The target was a response regulator from an uncultured Jannaschia species.

Target sequence: MVSLRPLEGKRVLLAEDETLVALFLARFLGKQGAEVLTIASLEQGRKLDVDTFDHAVLDVCLDDGEVYPLARRLEQAGVPIVFHTGYGDTLRELRTFADAVILTKPAHGAAILAAIQSQAVDVLDVAEAGSS

Starting binder sequence: SREEITRKVIKQAGIVKHERAYLPYMIELAGDDPERIRDAMLAAAILERDIRELERLLRELGAA

Predicted starting complex, target first:
């Protein structure tokens, strides 16, 4: 049987401080083939080498503040971002991330996967320059 | 303050809402896999804990 693991070989950063939501998403994305690193705080994210991730799924509100500093580091590194966040969060700042996908909680795992897959096409255009 | 307690109630209610929505997804993901069933059992325990915290906050609000 051909593998139905659309995230095989992808490394995904998951920032989520709600334990049950984090557990579900990590298990769901892992079943899709992803290597998932989960953090619950900005402090945990501060020491990460963000260049090593292919995608990020971020809640806006973490234990120790809003995710925007981490999101800017990821954006600068060219890592596509899916925001997975509660209603009433500040849409103004989220809108400044031009290429991010914004999903509101609760989102199905399938919606998260679809958001990630929609971003892979754009990243491939940039990554092919080295073959000329 | 009453305003601070209200804010905590609303936040906790949101946590419970999310957990209630995701518990069925955990169960569906688990199928008959014993490790994932254990995850679903943990998720149910987390939901119960967080409902109790919401009740505690509501009692605190009613006393303010």
């Amino acid at each position: 049987m051909v593998s139905l693991r659309p995230l095989e070989g992808k490394r995904v950063l998951l920032a989520e401080d709600e334990t049950l939501v984090a557990l579900f998403l990590a298990r769901f994305l892992g079943k899709q083939g992803a290597e998932v690193l989960t953090i619950a705080s900005l402090e945990q994210g501060r020491k990460l080498d963000v260049d090593t991730f292919d995608h990020a799924v971020l809640d806006v509100c973490l234990d120790d503040g809003e995710v925007y500093p981490l999101a800017r580091r990821l954006e600068q590194a060219g890592v596509p971002i899916v925001f997975h966040t509660g209603y009433g969060d500040t849409l103004r700042e989220l809108r400044t991330f031009a290429d991010a996908v914004i999903l509101t909680k609760p989102a199905h795992g399938a919606a998260i996967l679809a958001a990630i897959q929609s971003q892979a096409v754009d990243v491939l255009d940039v990554a092919e320059a080295g073959s000329s | 303050s009453r305003e601070e307690i209200t804010r905590k109630v609303i936040k906790q209610a949101g946590i419970v809402k999310h957990e209630r929505a995701y518990l069925p997804y955990m169960i569906e993901l688990a199928g008959d896999d014993p490790e994932r069933i254990r995850d679903a059992m943990l998720a149910a325990a987390i939901l119960e804990r967080d409902i109790r915290e919401l009740e505690r906050l509501l009692r605190e609000l009613g006393a303010a």

All structures and outcomes here were computed, and none was measured in an experiment.

## Trial 1: Ala21 and Tyr22

For the Ala21→Glu + Tyr22→Ser variant, the predicted strength of binding shrank sharply. In the binder's first helix, Ala21 had rested on target Pro106, while Tyr22 lay against Val21, Phe24 and Pro106 and hydrogen-bonded to His84 and the Ala107 backbone. The variant had no reliable pose. Serine is probably too short to do the tyrosine's work, though glutamate may share the blame.

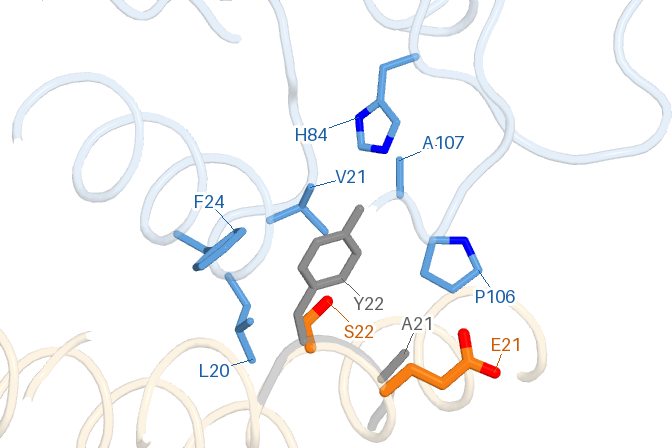
Ala21→Glu + Tyr22→Ser overlaid on the earlier pose near target Phe24, His84 and Pro106, with old side chains gray, new ones orange and target residues blue. Each close-up shows one of several predicted models, with close polar atoms joined by dashes; some don't hold up in repeat predictions, and the text doesn't count them.

## Trial 2: Ala21 and Ile46

The binder with Ala21→His + Ile46→Gln was predicted to fall far below the starting design. Ala21 had touched target Pro106, and Ile46, in the second helix, target Thr19. Both nonpolar contacts may have suffered from polar replacements, but no dependable pose emerged to show it.

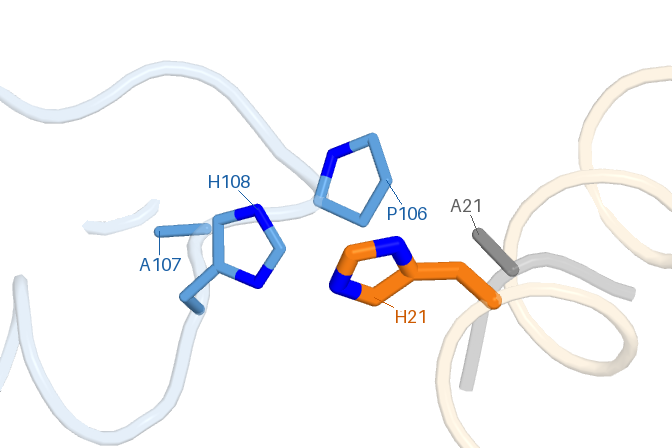
Ala21→His beside target Pro106, Ala107 and His108.

## Trial 3: Leu29 and Arg36

The Leu29→Tyr + Arg36→Glu variant's modelled engagement with the target faded badly. Leu29 had nestled among target Phe24, Arg27 and Phe28, and Arg36 had sat against the like-charged Arg27. Glutamate should have eased that repulsion, so I suspect the bulky tyrosine, although the variant could not be placed with confidence.

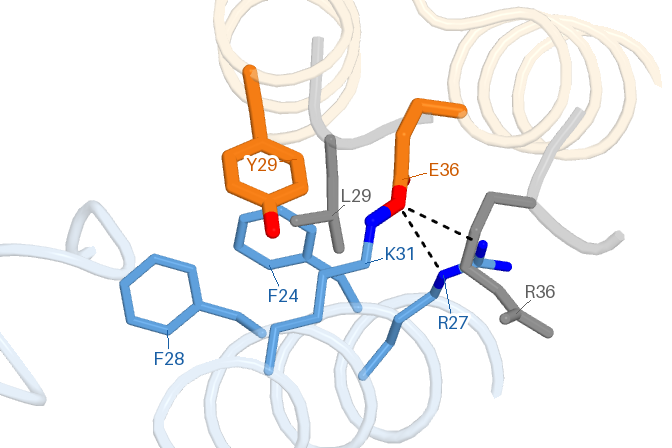
Leu29→Tyr + Arg36→Glu with target Phe24, Arg27, Phe28 and Lys31.

## Trial 4: Tyr22 and Arg36

Per the model, Tyr22→Phe + Arg36→Ile left affinity about where it was. Phe22 kept the ring's packing but lost the hydrogen bonds to target His84 and Ala107. Ile36 removed the repulsion with target Arg27 and touched Lys31, while binder Asp33 and Glu35 gained salt bridges to Lys31 and Arg27, respectively. Gains and losses may have cancelled, and the starting design stayed.

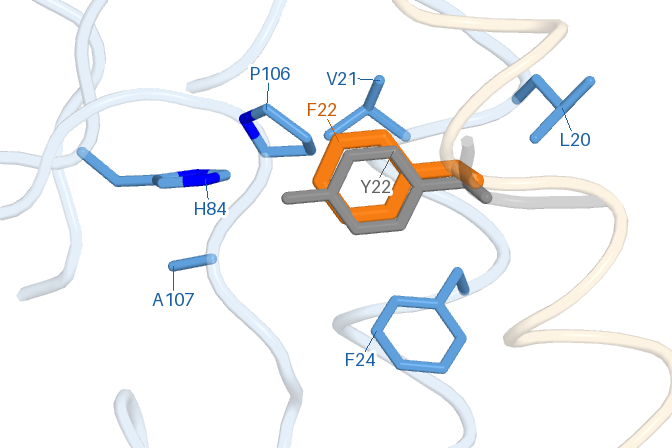
Tyr22→Phe among target Val21, Phe24, His84 and Pro106.

## Trial 5: Tyr25 and Arg36

The predicted affinity conferred by Tyr25→Glu + Arg36→Asp exceeded that of the starting design. Like the tyrosine, Glu25 lay against target Phe24 and His108 and hydrogen-bonded to His108, but it also bonded to the Gly109 backbone. Asp36 replaced repulsion with salt bridges to target Arg27 and Lys31. Binder His18, Tyr22 and Ile46 gained packing, while Leu29 lost touch with Phe24. Either mutation could have driven the gain, and both were carried forward in the best design so far.

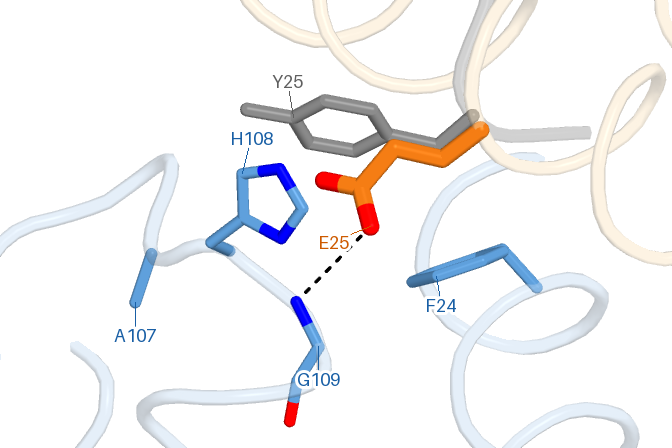
Tyr25→Glu with target Phe24, His108 and Gly109.

## Trial 6: Leu42 and Ala43

With Leu42→Asn + Ala43→Lys, the computed strength of binding dropped steeply. In the second helix, Leu42 had grazed target Leu23 and Ala43 had sat on Leu20. No trustworthy pose was found. Those leucines probably made poor neighbours for an amide and a long, charged side chain.

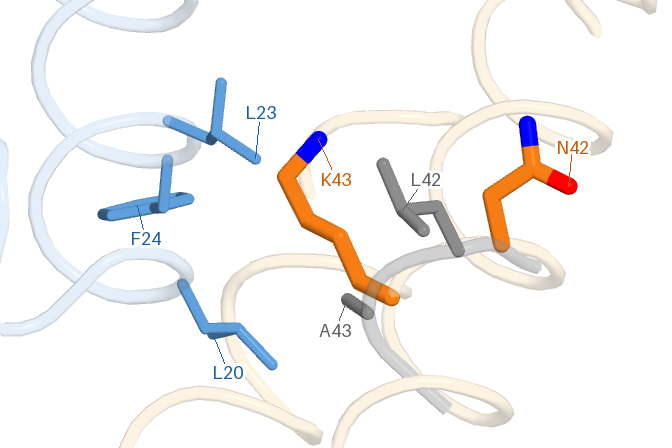
Leu42→Asn + Ala43→Lys facing target Leu20, Leu23 and Phe24.

## Trial 7: Glu19 and Tyr22

The binder with Glu19→Phe + Tyr22→Lys was expected to bind far more weakly than the best design so far. Glu19 had leaned on target Leu20, and Tyr22 had filled the site between Val21, Phe24, His84, Pro106 and Ala107. The new pose was uncertain. Lysine may have put a charge where a ring belonged, or phenylalanine may have crowded Leu20.

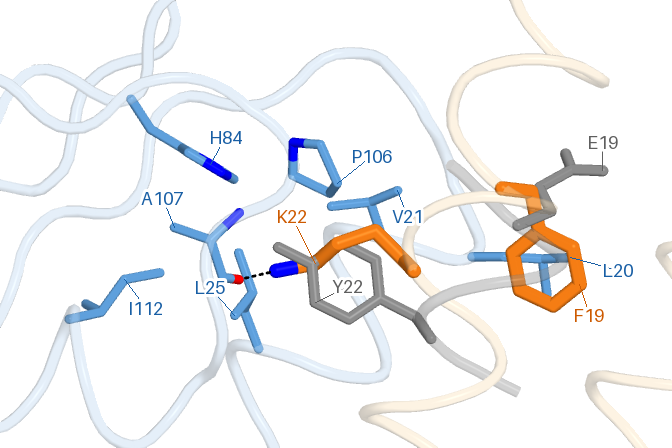
Glu19→Phe + Tyr22→Lys near target Leu20, Val21, His84 and Pro106.

## Trial 8: Glu35

The Glu35→Arg variant's predicted engagement with the target held roughly steady. Glu35 had only brushed target Arg27, whereas Arg35 packed against it, bringing like charges together. Perhaps packing offset repulsion, or this peripheral position mattered little. The mutation was not kept.

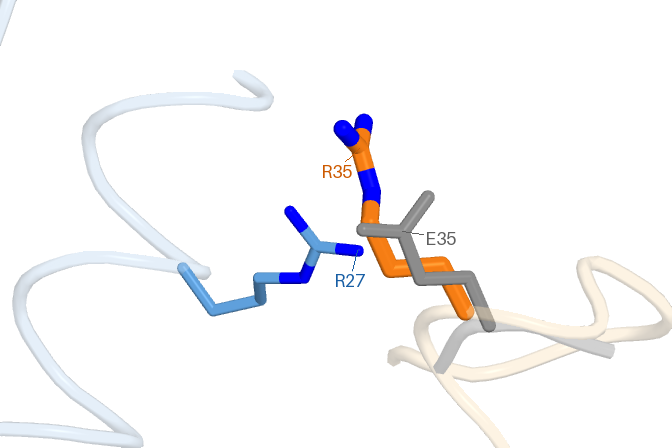
Glu35→Arg beside target Arg27.

## Trial 9: Ile15 and Tyr22

Per the model, Ile15→Tyr + Tyr22→Phe probably lowered affinity. Tyr15 made fuller contact with target Glu18 than the isoleucine had. Phe22 preserved the ring's packing but again gave up the hydrogen bonds to target His84 and Ala107. Unlike in trial 4, no new salt bridges appeared to compensate, though Tyr15 could also have carried a cost.

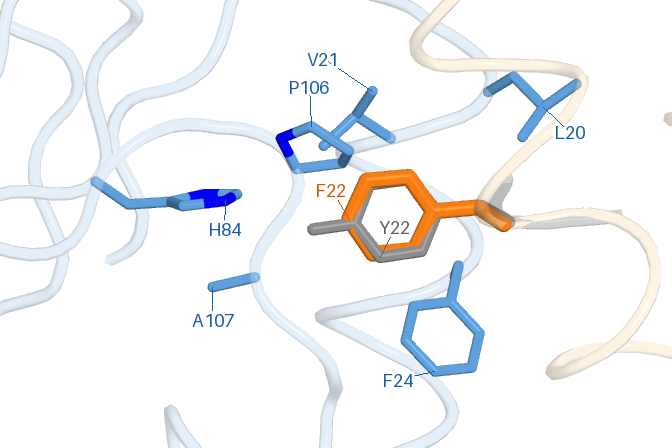
Tyr22→Phe with target Phe24, His84, Pro106 and Ala107.

## Trial 10: Ala21 and Asp39

The computed affinity conferred by Ala21→Leu + Asp39→Lys trailed that of the best design so far. Leu21 extended the contact with target Pro106 to His108. Asp39 had packed on target Leu23 and formed a salt bridge with Arg27, but Lys39 scarcely reached either. A positive charge near that arginine may have outweighed anything the leucine added.

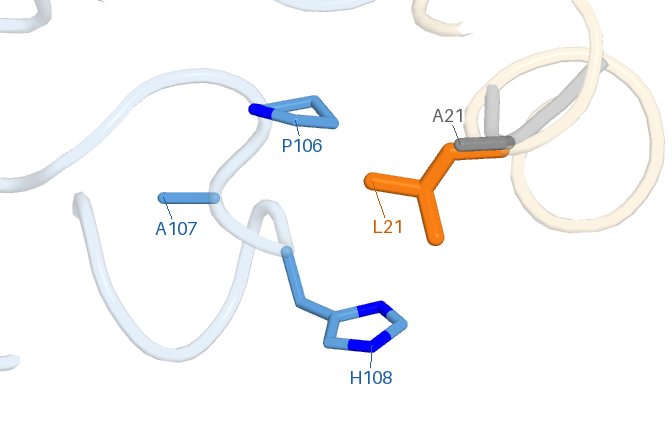
Ala21→Leu against target Pro106, Ala107 and His108.

## Trial 11: Leu29 and Asp36

For the Leu29→Ile + Asp36→Glu variant, the predicted strength of binding persisted with little change. Ile29 added target Phe24 to the leucine's contacts with Arg27, Phe28 and Lys31, and binder Leu42 settled onto target Leu23. Glu36 kept the salt bridge to Lys31 but only packed on Arg27. Neither mutation was adopted, but Glu36 being tolerated here pointed further toward Tyr29 as the trouble in trial 3.

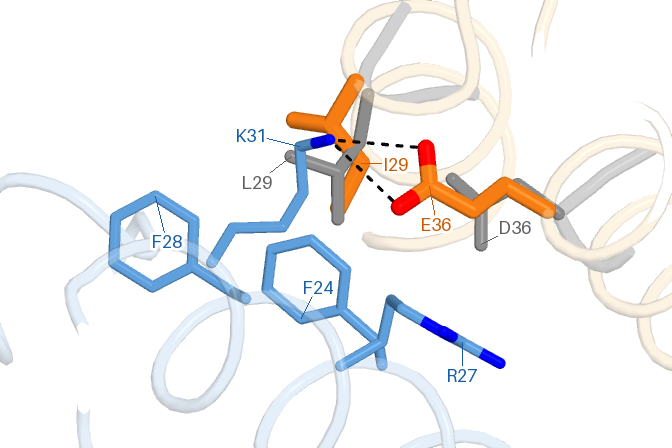
Leu29→Ile + Asp36→Glu with target Phe24, Arg27, Phe28 and Lys31.

## Trial 12: Ala21 and Asp39

The binder with Ala21→Glu + Asp39→Asn underperformed the best design so far in the prediction. Glu21 still touched target Pro106, placing a charge on a nonpolar ring. Asn39 stayed on target Leu23 but lost the Arg27 salt bridge, while binder Leu29 regained Phe24. Asparagine may have kept the cost of a polar group beside leucine without the reward of a charge pair, though the glutamate could equally explain the loss.

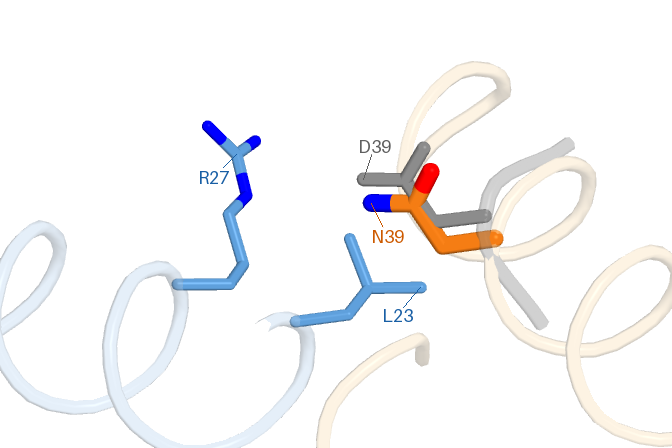
Asp39→Asn near target Leu23 and Arg27.

## Trial 13: Met26

The Met26→Ala variant's modelled engagement with the target weakened. Methionine had stretched from the first helix across target Leu23 and Phe24. Alanine hardly reached Phe24, and binder Asp39 also lost its packing on Leu23. As a lone mutation, this was good evidence that the long, nonpolar side chain was filling useful space.

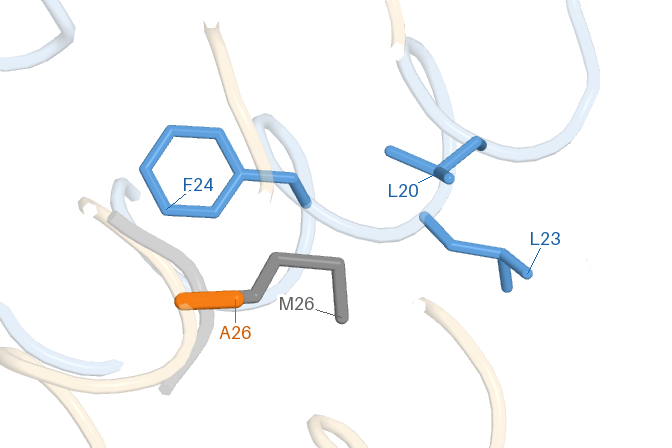
Met26→Ala opposite target Leu20, Leu23 and Phe24.

## Trial 14: Glu19 and Ala43

Per the model, Glu19→Arg + Ala43→Trp cut affinity severely. Both positions stayed on target Leu20, with Arg19 adding a salt bridge to Glu18 and Trp43 reaching Phe24. But binder His18 lost its hydrogen bond to target Glu18, and binder Met26 and Asp39 came off Leu23. The added bulk may have wedged the surfaces apart, so that new contacts came at the expense of established ones.

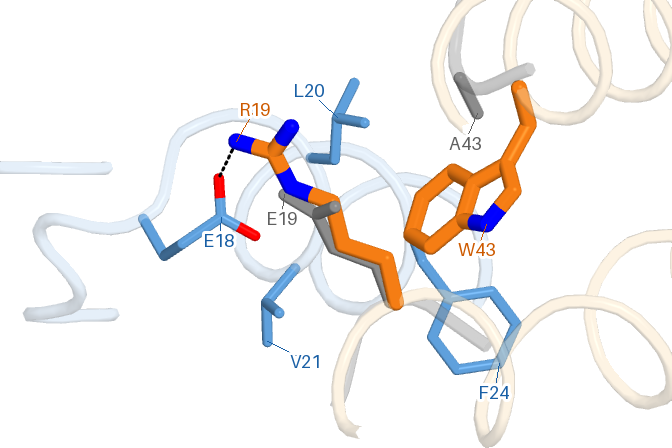
Glu19→Arg + Ala43→Trp around target Glu18, Leu20 and Phe24.

## Trial 15: Ala21

The predicted affinity conferred by Ala21→Phe surpassed that of the best design so far. Alanine had touched only target Pro106, while the phenyl ring spread across Pro106, Ala107 and His108. A broad, nonpolar face seemed to suit this loop; glutamate, histidine and leucine had been tried here only alongside other mutations. This gain belonged to Phe21 alone, and it was carried forward.

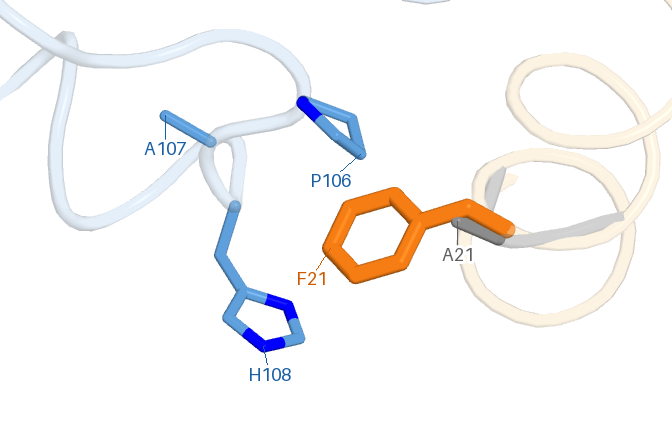
Ala21→Phe beside target Pro106, Ala107 and His108.

## Trial 16: Glu19 and Tyr22

For the Glu19→Leu + Tyr22→Phe variant, the expected strength of binding fell a long way. Leu19 still met target Leu20, and Phe22 kept its packing without the hydroxyl's bonds to His84 and Ala107. Elsewhere, binder Met26 lost target Leu23, Ala43 lost Leu20, and Ile46 lost Thr19. The other Phe22 variants had fared less badly, so Leu19 may have helped unseat the binder.

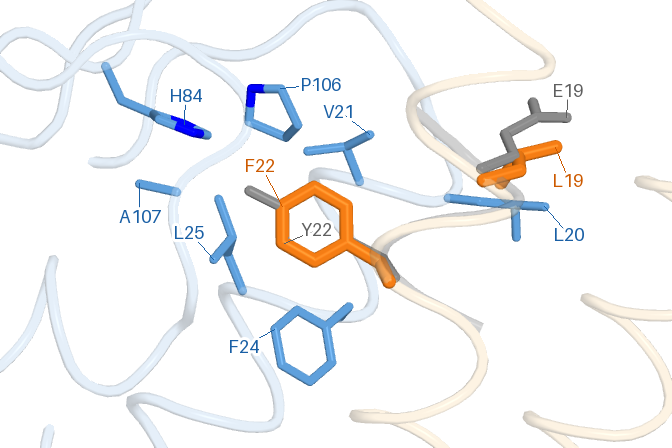
Glu19→Leu + Tyr22→Phe near target Leu20, Phe24, His84 and Ala107.

## Trial 17: His18

The binder with His18→Gln was predicted to bind less well than the best design so far. Histidine had hydrogen-bonded to target Glu18 and lain against Glu18, Lys105 and Pro106. Glutamine touched and bonded to Lys105 alone. The ring's reach across neighbouring target loops was apparently worth more than the replacement bond.

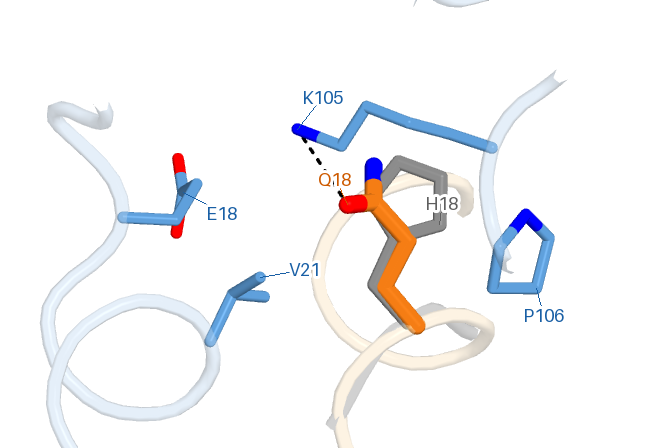
His18→Gln among target Glu18, Lys105 and Pro106.

## Trial 18: Glu25 and Ala43

The Glu25→Asp + Ala43→Val variant's computed engagement with the target declined dramatically. The shorter Asp25 still touched target Phe24 and hydrogen-bonded to His108, but lost its packing on His108 and its bond to the Gly109 backbone. Val43 sat on target Leu20 as alanine had. Shorter reach or crowding could have been responsible; every enlargement at position 43 had come in a poorly ranked pair.

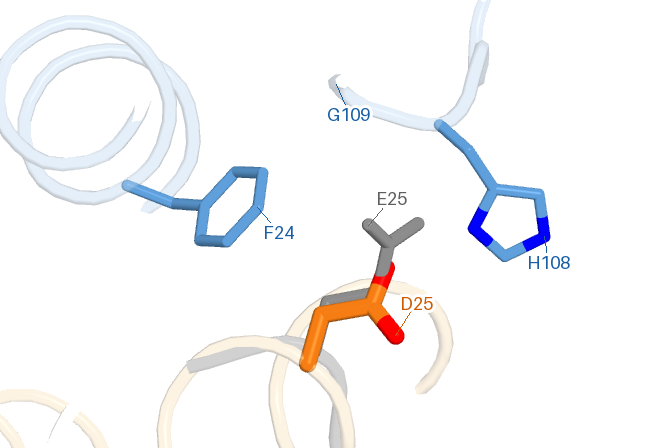
Glu25→Asp with target Phe24, His108 and Gly109.

## Trial 19: Glu19 and Asp39

Per the model, Glu19→Gly + Asp39→Val probably boosted affinity. Gly19 withdrew almost entirely from target Leu20, and Val39 kept the contact with Leu23 while giving up the Arg27 salt bridge. Those losses did not themselves explain the gain. Taking charges away from the target's leucines may have helped, as may the extra room at position 19. The mutations were kept together, with neither separately credited.

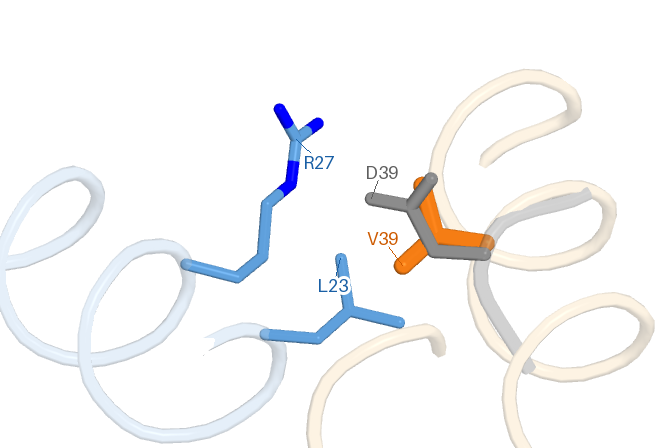
Asp39→Val beside target Leu23 and Arg27.

## What this target wants

The best design overall carried Glu19→Gly + Ala21→Phe + Tyr25→Glu + Arg36→Asp + Asp39→Val. It was predicted to bind far better than the starting design, with a confidently modelled interface.

Final binder sequence: SREEITRKVIKQAGIVKHGRFYLPEMIELAGDDPEDIRVAMLAAAILERDIRELERLLRELGAA

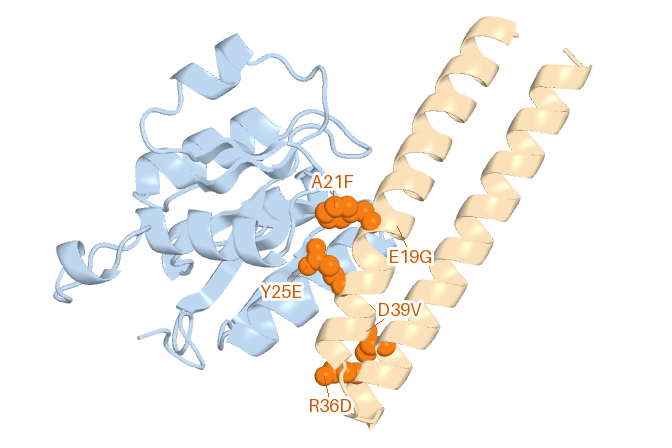
The final complex, with the target pale blue, the binder pale orange and side chains that differ from the start as orange spheres.

The predictions favored a nonpolar centre with well-placed polar contacts around it. On the binder's first helix, that meant histidine at 18 spanning target Glu18, Lys105 and Pro106, phenylalanine at 21 covering Pro106 through His108, and a long nonpolar residue at 26 over Leu23 and Phe24. Those preferences rested on single mutations. Paired mutations suggested tyrosine at 22, whose ring packed while its hydroxyl reached target His84 and Ala107, and glutamate at 25, long enough to reach the Gly109 backbone.

Also from pairs, the predictions favored leucine or isoleucine at binder position 29 and an acid at 36 facing target Arg27 and Lys31. Along target Thr19, Leu20 and Leu23, they favored the binder's nonpolar Val39, Leu42 and Ile46, with very small residues at 19 and 43.

The changes to avoid, by these predictions, were bulk beside target Leu20, loss of the ring or hydroxyl at binder position 22, shorter side chains at 25 or 26, and new polar groups against the target's leucines. An added contact was no guarantee of better predicted binding, especially when its neighbours lost theirs.